Researcher: The target is the UPF0102 protein EHO61_08375 from Leptospira.

Target sequence: MNRSRENRAKGILGEEVVASFLIREGHTVLARNFRIRIGEADIIARKGEQLFFIEVKHWSSVGFSHPLEVFSAGKRRKMRAVAEAYLNRNVSLKGCSVSFCLAFLNEKRELNFYRNLF

Starting nanobody, numbered sequentially along the chain: QVQLQESGGGLVAAGGSLRLSCAASGNVSGIILMGWYRQAPGKERELVASIFLSGATNYADSVKGRFTISRDNAKNTVYLAMASLKPEDTAVYYCAATALLPLSGGNTYKLGYDYWGQGTQVTVSS

Modeller: All structures and outcomes here are computed predictions, untested by experiment.

Researcher: What does Ile32→Tyr + Ala97→Asp do to the starting design?

Modeller: The pair is predicted to destabilize the complex greatly. In CDR1, Ile32 lies against Val17 and Ser20 of a target helix, while the larger tyrosine keeps only Val17. Binder Gly30 and Leu100 lose their backbone hydrogen bonds to target Arg24, although Ser29 gains one. Position 97 in CDR3 has no lasting target contact either way, so any harm from its charge would be indirect.

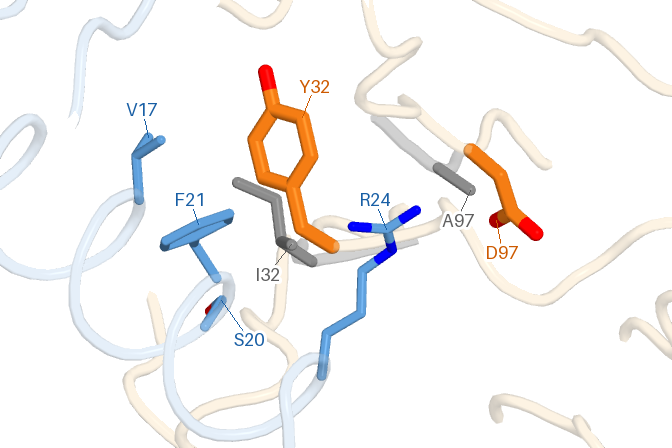
Ile32→Tyr + Ala97→Asp near target Val17, Ser20, Phe21 and Arg24, with old side chains gray, new ones orange and target residues blue. The close-ups each come from a single predicted structure, whose polar contacts are dashed; some don't hold up in repeat predictions, and the text doesn't count them.

Researcher: And Tyr109→Phe in CDR3?

Modeller: Predicted stability is essentially unchanged, so the start remains the running best. Both rings rest on Phe21 of the target helix, and both backbones hydrogen-bond to that of Leu111 in a target strand. The hydroxyl appears dispensable.

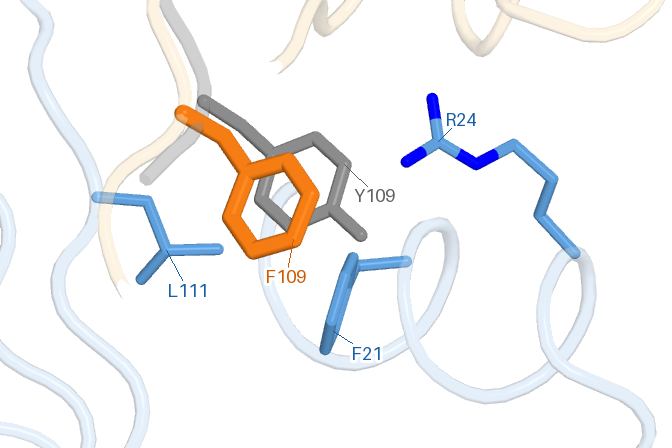
Tyr109→Phe with target Phe21, Arg24 and Leu111.

Researcher: What about Tyr109→Ile?

Modeller: That is predicted to destabilize the complex severely, and no reliable binding arrangement emerges. Isoleucine is hydrophobic too, but shorter and branched near the backbone. I infer that it cannot replace a flat aromatic ring against target Phe21.

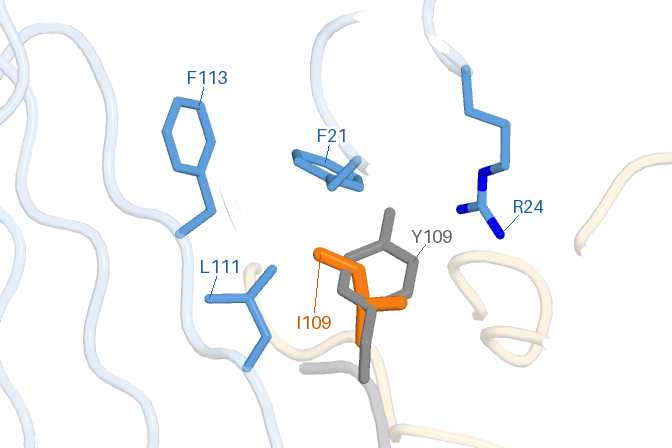
Tyr109→Ile with target Phe21, Arg24, Leu111 and Phe113.

Researcher: How does Ala96→Pro + Tyr109→Lys fare?

Modeller: A large destabilization is predicted, again with the nanobody's placement uncertain. Lysine replaces the ring on target Phe21 with a flexible, charged chain. Ala96, at the base of CDR3, has no stable target contact, but proline there could distort the nanobody's backbone. Either might be responsible.

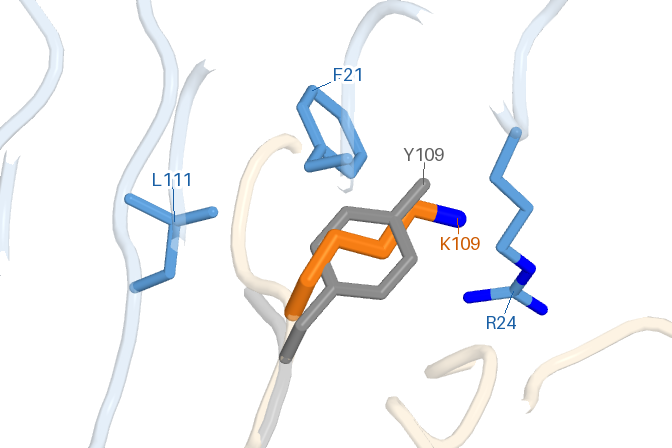
Tyr109→Lys with target Phe21, Arg24 and Leu111.

Researcher: Take Leu53→Trp + Ser54→Tyr + Leu100→Asp + Tyr109→Met.

Modeller: Together they are predicted to destabilize the complex sharply, leaving no dependable docking. In CDR2, Leu53 ordinarily fits against target Ser20, Ile23 and Arg24, and Ser54 hydrogen-bonds to target Glu16, so big rings may crowd the helix. Meanwhile, binder Leu100 and Tyr109 both cover target Phe21, and one becomes charged while the other loses its ring.

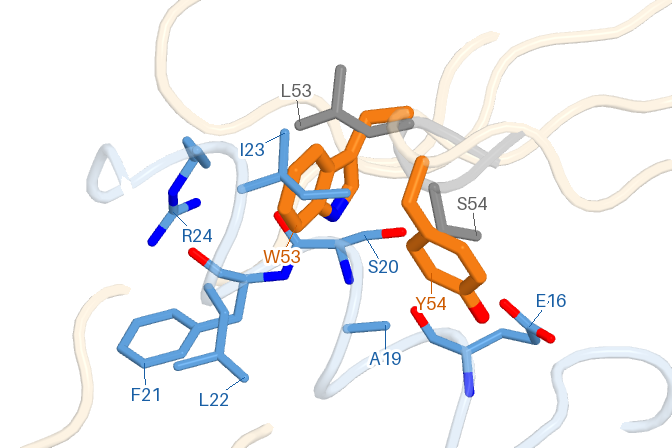
Ser54→Tyr and Leu53→Trp, laid onto the earlier design's pose, with target Glu16, Ser20, Ile23 and Arg24.

Researcher: What happens with Gly30→Asp + Phe52→Leu?

Modeller: The complex is predicted to be strongly destabilized. Asp30 in CDR1 keeps the backbone hydrogen bond to target Arg24, and Leu52 in CDR2 still touches target Glu16. However, binder Ile32 loses target Val17, and binder Leu53 loses target Ile23. The fit along the helix seems looser, though neither substitution is isolated.

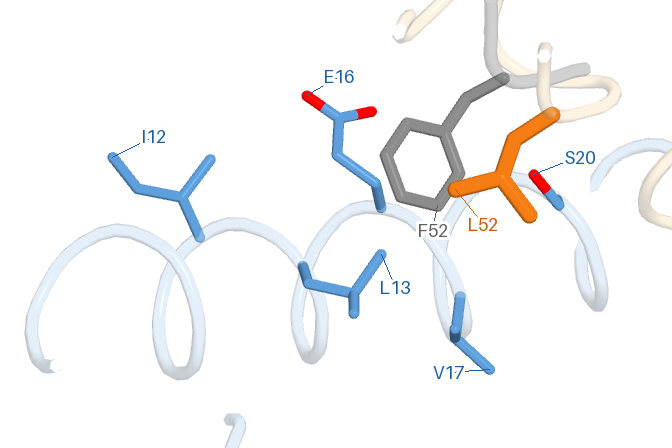
Phe52→Leu with target Leu13, Glu16, Val17 and Ser20.

Researcher: And Thr98→Ser + Thr108→Lys, both in CDR3?

Modeller: These are predicted to stabilize the complex, and both carry into a new running best. Thr108 hydrogen-bonded to Asn112 on the target strand. Lysine gives up that bond but still lies against Asn112 and forms a salt bridge with target Glu110. Position 98 merely loses a glancing contact with target Arg109. The charge pairing is the likelier explanation, though the substitutions come together.

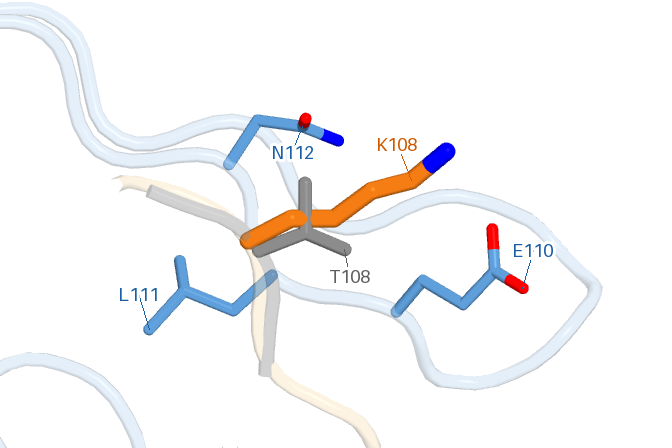
Thr108→Lys with target Glu110, Leu111 and Asn112.

Researcher: On that background, what about Leu53→Phe + Ala56→Pro + Leu100→Phe + Tyr109→Val?

Modeller: They are predicted to destabilize the complex heavily, with no trustworthy placement. Binder Leu100 had nestled against target Val17, Phe21 and Leu111, and Tyr109 against the latter two. Enlarging one and shrinking the other probably spoils that hydrophobic cluster. In CDR2, Phe53 adds bulk by the helix, and Pro56 constrains the backbone beside target Glu16.

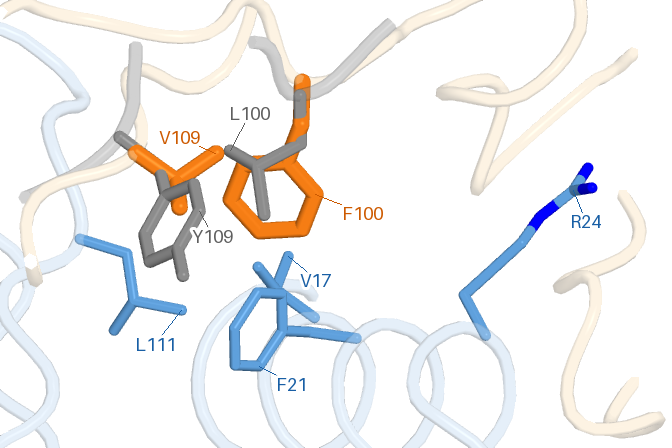
Tyr109→Val and Leu100→Phe with target Val17, Phe21, Arg24 and Leu111.

Researcher: How about Ile32→Leu + Leu103→Val + Asn107→Ser + Lys108→Tyr?

Modeller: Here the prediction is a major destabilization, and the binding geometry is unresolved. Tyr108 cannot form the salt bridge with target Glu110, and Val103 shortens another side chain that touched it. Leu32 reshapes a helix contact, while Ser107 alters a residue whose backbone paired with target Phe113. I cannot separate their effects.

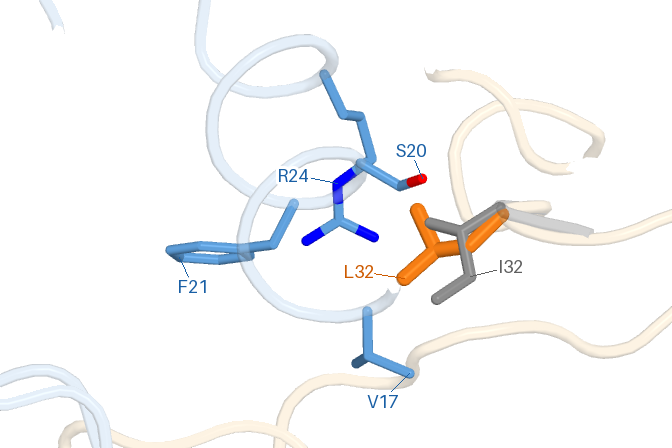
Ile32→Leu with target Val17, Ser20, Phe21 and Arg24.

Researcher: What does the binder's Tyr113→Gln do?

Modeller: It is predicted to stabilize the complex and joins the running best. Neither side chain at this CDR3 position makes a sustained target contact, so the contacts do not explain the gain.

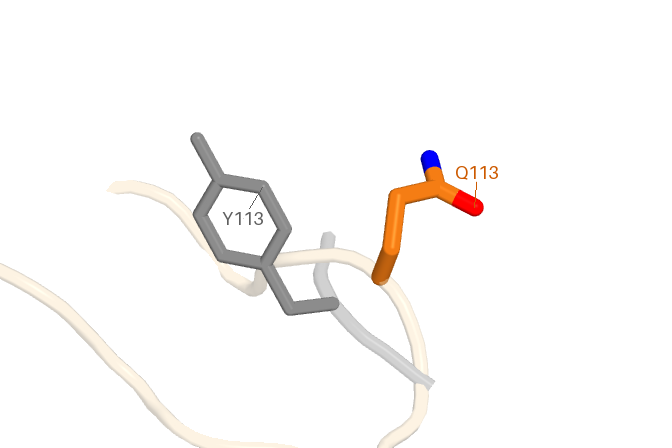
Tyr113→Gln, with no target residue close enough to be drawn.

Researcher: And Gly30→Asp + Phe52→Tyr + Ala56→Gly + Ser98→Asp?

Modeller: This set is predicted to stabilize the complex, and all four enter the running best. Asp30 adds a salt bridge to target Arg24, and Asp98 makes one with target Arg109. Tyr52 retains the ring's packing on target Leu13, Glu16 and Val17 and adds a hydrogen bond to the backbone of Leu13, in a loop. Gly56 only grazes target Glu16. Binder Ser54 gains a hydrogen bond to target Ser20, while binder Leu111 loses its packing on target Arg109.

No single substitution can take the credit. Asp30 also appeared alongside Leu52, without its salt bridge and with a poor outcome, so its value may depend on context.

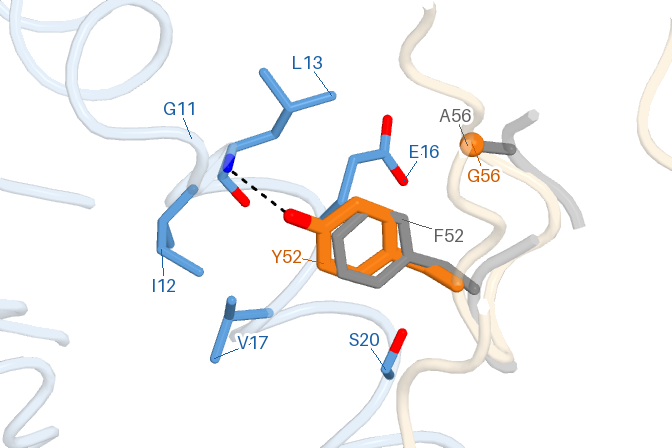
Phe52→Tyr and Ala56→Gly with target Leu13, Glu16, Val17 and Ser20.

Researcher: What comes of Tyr109→Gly + Leu111→Tyr in the binder?

Modeller: Substantial destabilization is predicted. Both positions keep their backbone bonds to the target strand, and Tyr111 gains contacts with target Val17, Leu105, Arg109 and Glu110. But glycine abandons target Phe21, the nanobody shifts, and Asp30 loses its hold on target Arg24. A ring at 111 apparently cannot make up for the one removed at 109.

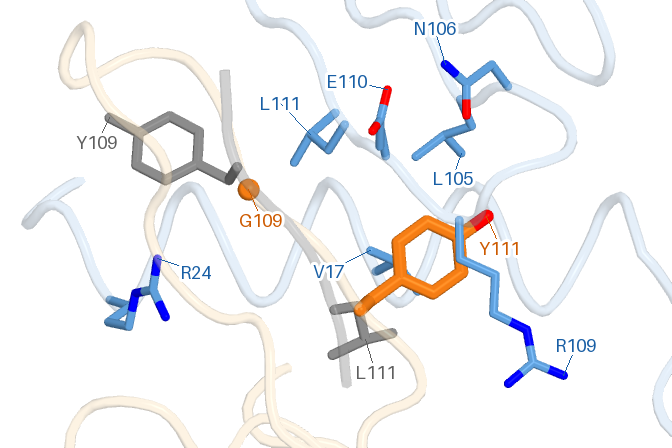
Leu111→Tyr and Tyr109→Gly with target Val17, Leu105, Arg109, Glu110 and Leu111.

Researcher: Consider Ile32→Leu + Tyr52→Phe + Gly56→Ser + Leu103→Val.

Modeller: That combination is predicted to destabilize the complex. Phe52 lacks the hydroxyl for bonding to target Leu13, Leu32 moves from target Val17 toward Phe21 and Arg24, and Val103 no longer reaches target Glu110. Ser56 does touch target Glu16, but Asp30's salt bridge disappears, as do hydrogen bonds from binder Leu53 and Ser54 to target Ser20. These modest changes may add up to a poorer fit.

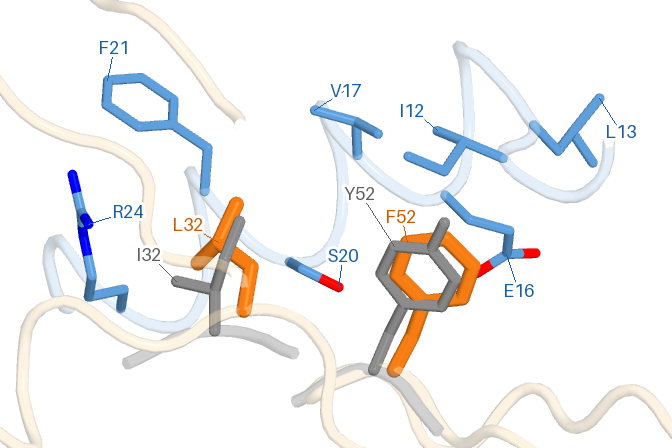
Tyr52→Phe and Ile32→Leu with target Leu13, Glu16, Val17, Ser20, Phe21 and Arg24.

Researcher: And Gly56→Ile + Leu111→Ile in the binder?

Modeller: They are predicted to destabilize the complex greatly. Ile56 packs against target Glu16, Ile111 meets target Val17 and Arg109, and binder Asp98 and Asp114 form salt bridges with target Arg8. Yet Ser54 loses its contact with target Ala19 and a hydrogen bond to Ser20. Bulk at 56 may displace CDR2, though the contacts account poorly for so large a drop.

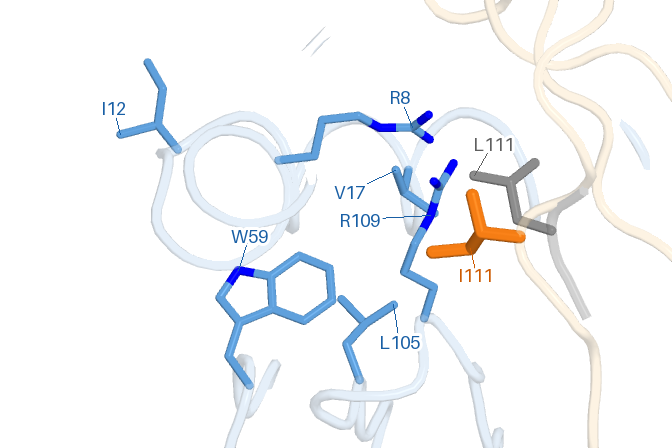
Leu111→Ile with target Arg8, Val17, Leu105 and Arg109.

Researcher: What about Leu100→Gly + Asn107→Lys?

Modeller: The pair is predicted to be highly destabilizing. Both keep their backbone hydrogen bonds, to target Arg24 and Phe113 respectively. But Gly100 has no side chain to cover target Phe21, and Lys107 loses asparagine's contact with target Tyr114. Binder Lys110 also drops its hydrogen bond to the backbone of target Lys108. Backbone bonding alone seems insufficient.

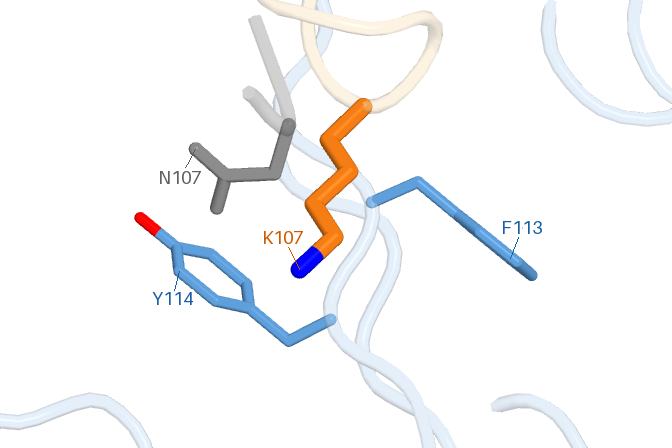
Asn107→Lys with target Phe113 and Tyr114.

Researcher: How does the binder's Asn107→Met + Leu111→Asp compare?

Modeller: It too is predicted to destabilize the complex severely. Asp111 forms a salt bridge with target Arg109, but the leucine's backbone pairing with that residue is gone. Met107 loses target Tyr114, the nanobody shifts, and binder Lys110 again releases target Lys108. The new charge pair may not compensate for disturbing CDR3's alignment along the strand.

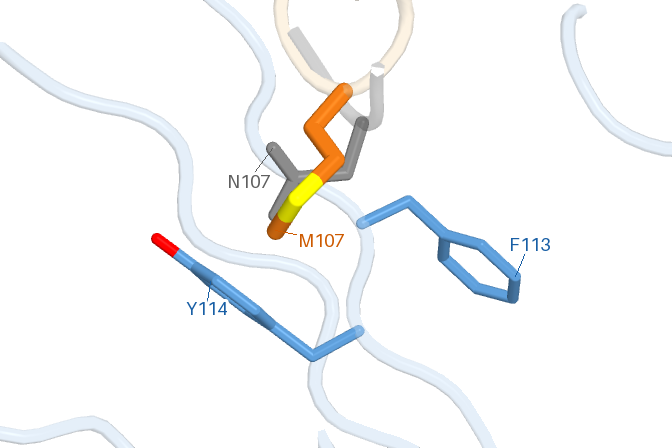
Asn107→Met with target Phe113 and Tyr114.

Researcher: And Leu100→Gln alone?

Modeller: Glutamine is predicted to destabilize the complex. It touches target Phe21 and Arg24, but the backbone hydrogen bond to Arg24 is lost, as is binder Asn107's contact with target Tyr114. A polar amide probably suits this aromatic surface less well than leucine does.

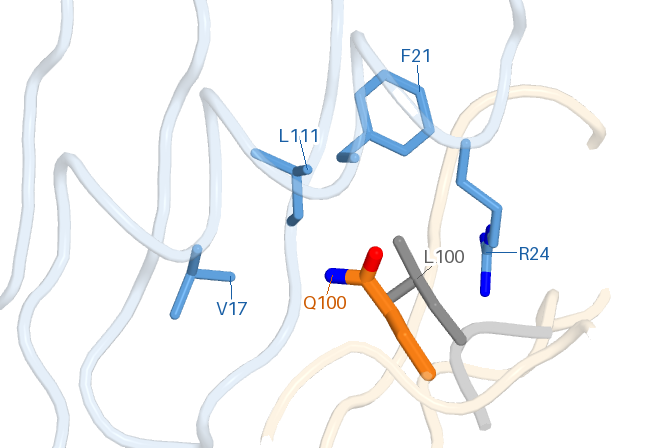
Leu100→Gln with target Val17, Phe21, Arg24 and Leu111.

Researcher: What does Tyr52→Arg do?

Modeller: It is predicted to destabilize the complex drastically, leaving no convincing binding arrangement. Arginine might seem a good partner for target Glu16, but tyrosine also covers target Leu13 and Val17 and bonds to the Leu13 backbone. The site appears to need a ring more than an opposite charge.

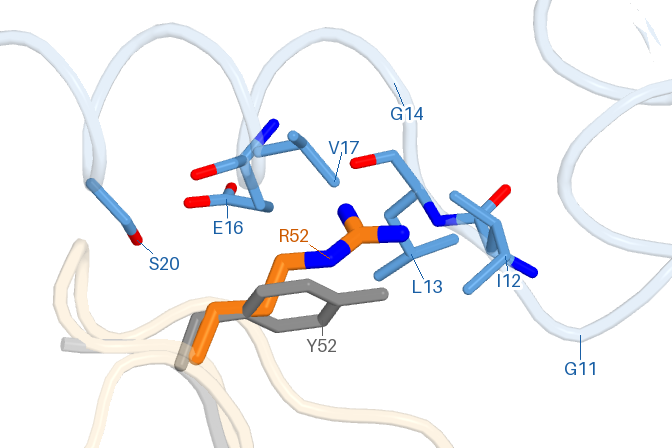
Tyr52→Arg, laid onto the earlier design's pose, with target Leu13, Glu16, Val17 and Ser20.

Researcher: Which design comes out best overall?

Modeller: The one carrying Gly30→Asp + Phe52→Tyr + Ala56→Gly + Thr98→Asp + Thr108→Lys + Tyr113→Gln. Its complex is predicted to be far more stable than the starting one, with a confidently modelled interface.

Its sequence is: QVQLQESGGGLVAAGGSLRLSCAASGNVSDIILMGWYRQAPGKERELVASIYLSGGTNYADSVKGRFTISRDNAKNTVYLAMASLKPEDTAVYYCAADALLPLSGGNKYKLGQDYWGQGTQVTVSS

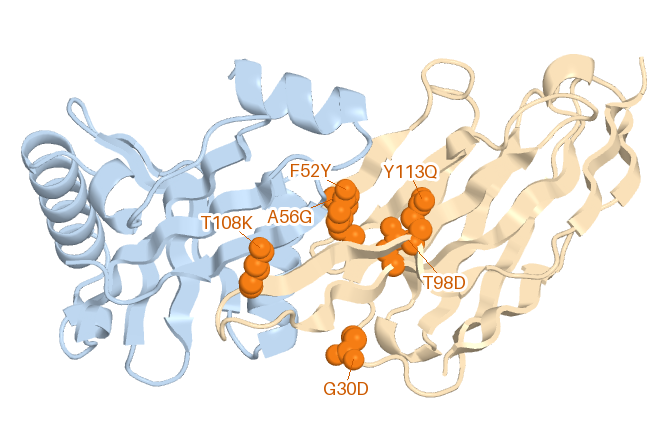
The whole final complex, with the target pale blue, the binder pale orange and side chains that differ from the start as orange spheres.

Researcher: So what does this target want from a binder?

Modeller: The predictions favor gripping its helix and neighboring strand together. Target Phe21 wants hydrophobic cover, from an aromatic ring at binder 109 and leucine at 100. Further along the helix, the favored binder has tyrosine at 52, Ile32 and Leu53 for packing, Ser54 for hydrogen bonds and a small residue at 56.

Along the strand, the backbones of binder Asn107, Tyr109 and Leu111 pair with target Phe113, Leu111 and Arg109, respectively. Complementary charges surround this core, with binder Asp30 facing target Arg24, Asp98 facing Arg109 and Lys108 facing Glu110, although each arrived with other substitutions. Glutamine is preferred to tyrosine at binder 113, for reasons the contacts do not reveal.

The predictions argue against removing the rings at binder 52 or 109 and against making 100 polar. Less certainly, they disfavor adding bulk at 53, 54 or 56 and replacing 32, 107 or 111. Above all, they discourage gaining new contacts at the expense of Phe21 packing or the strand pairing.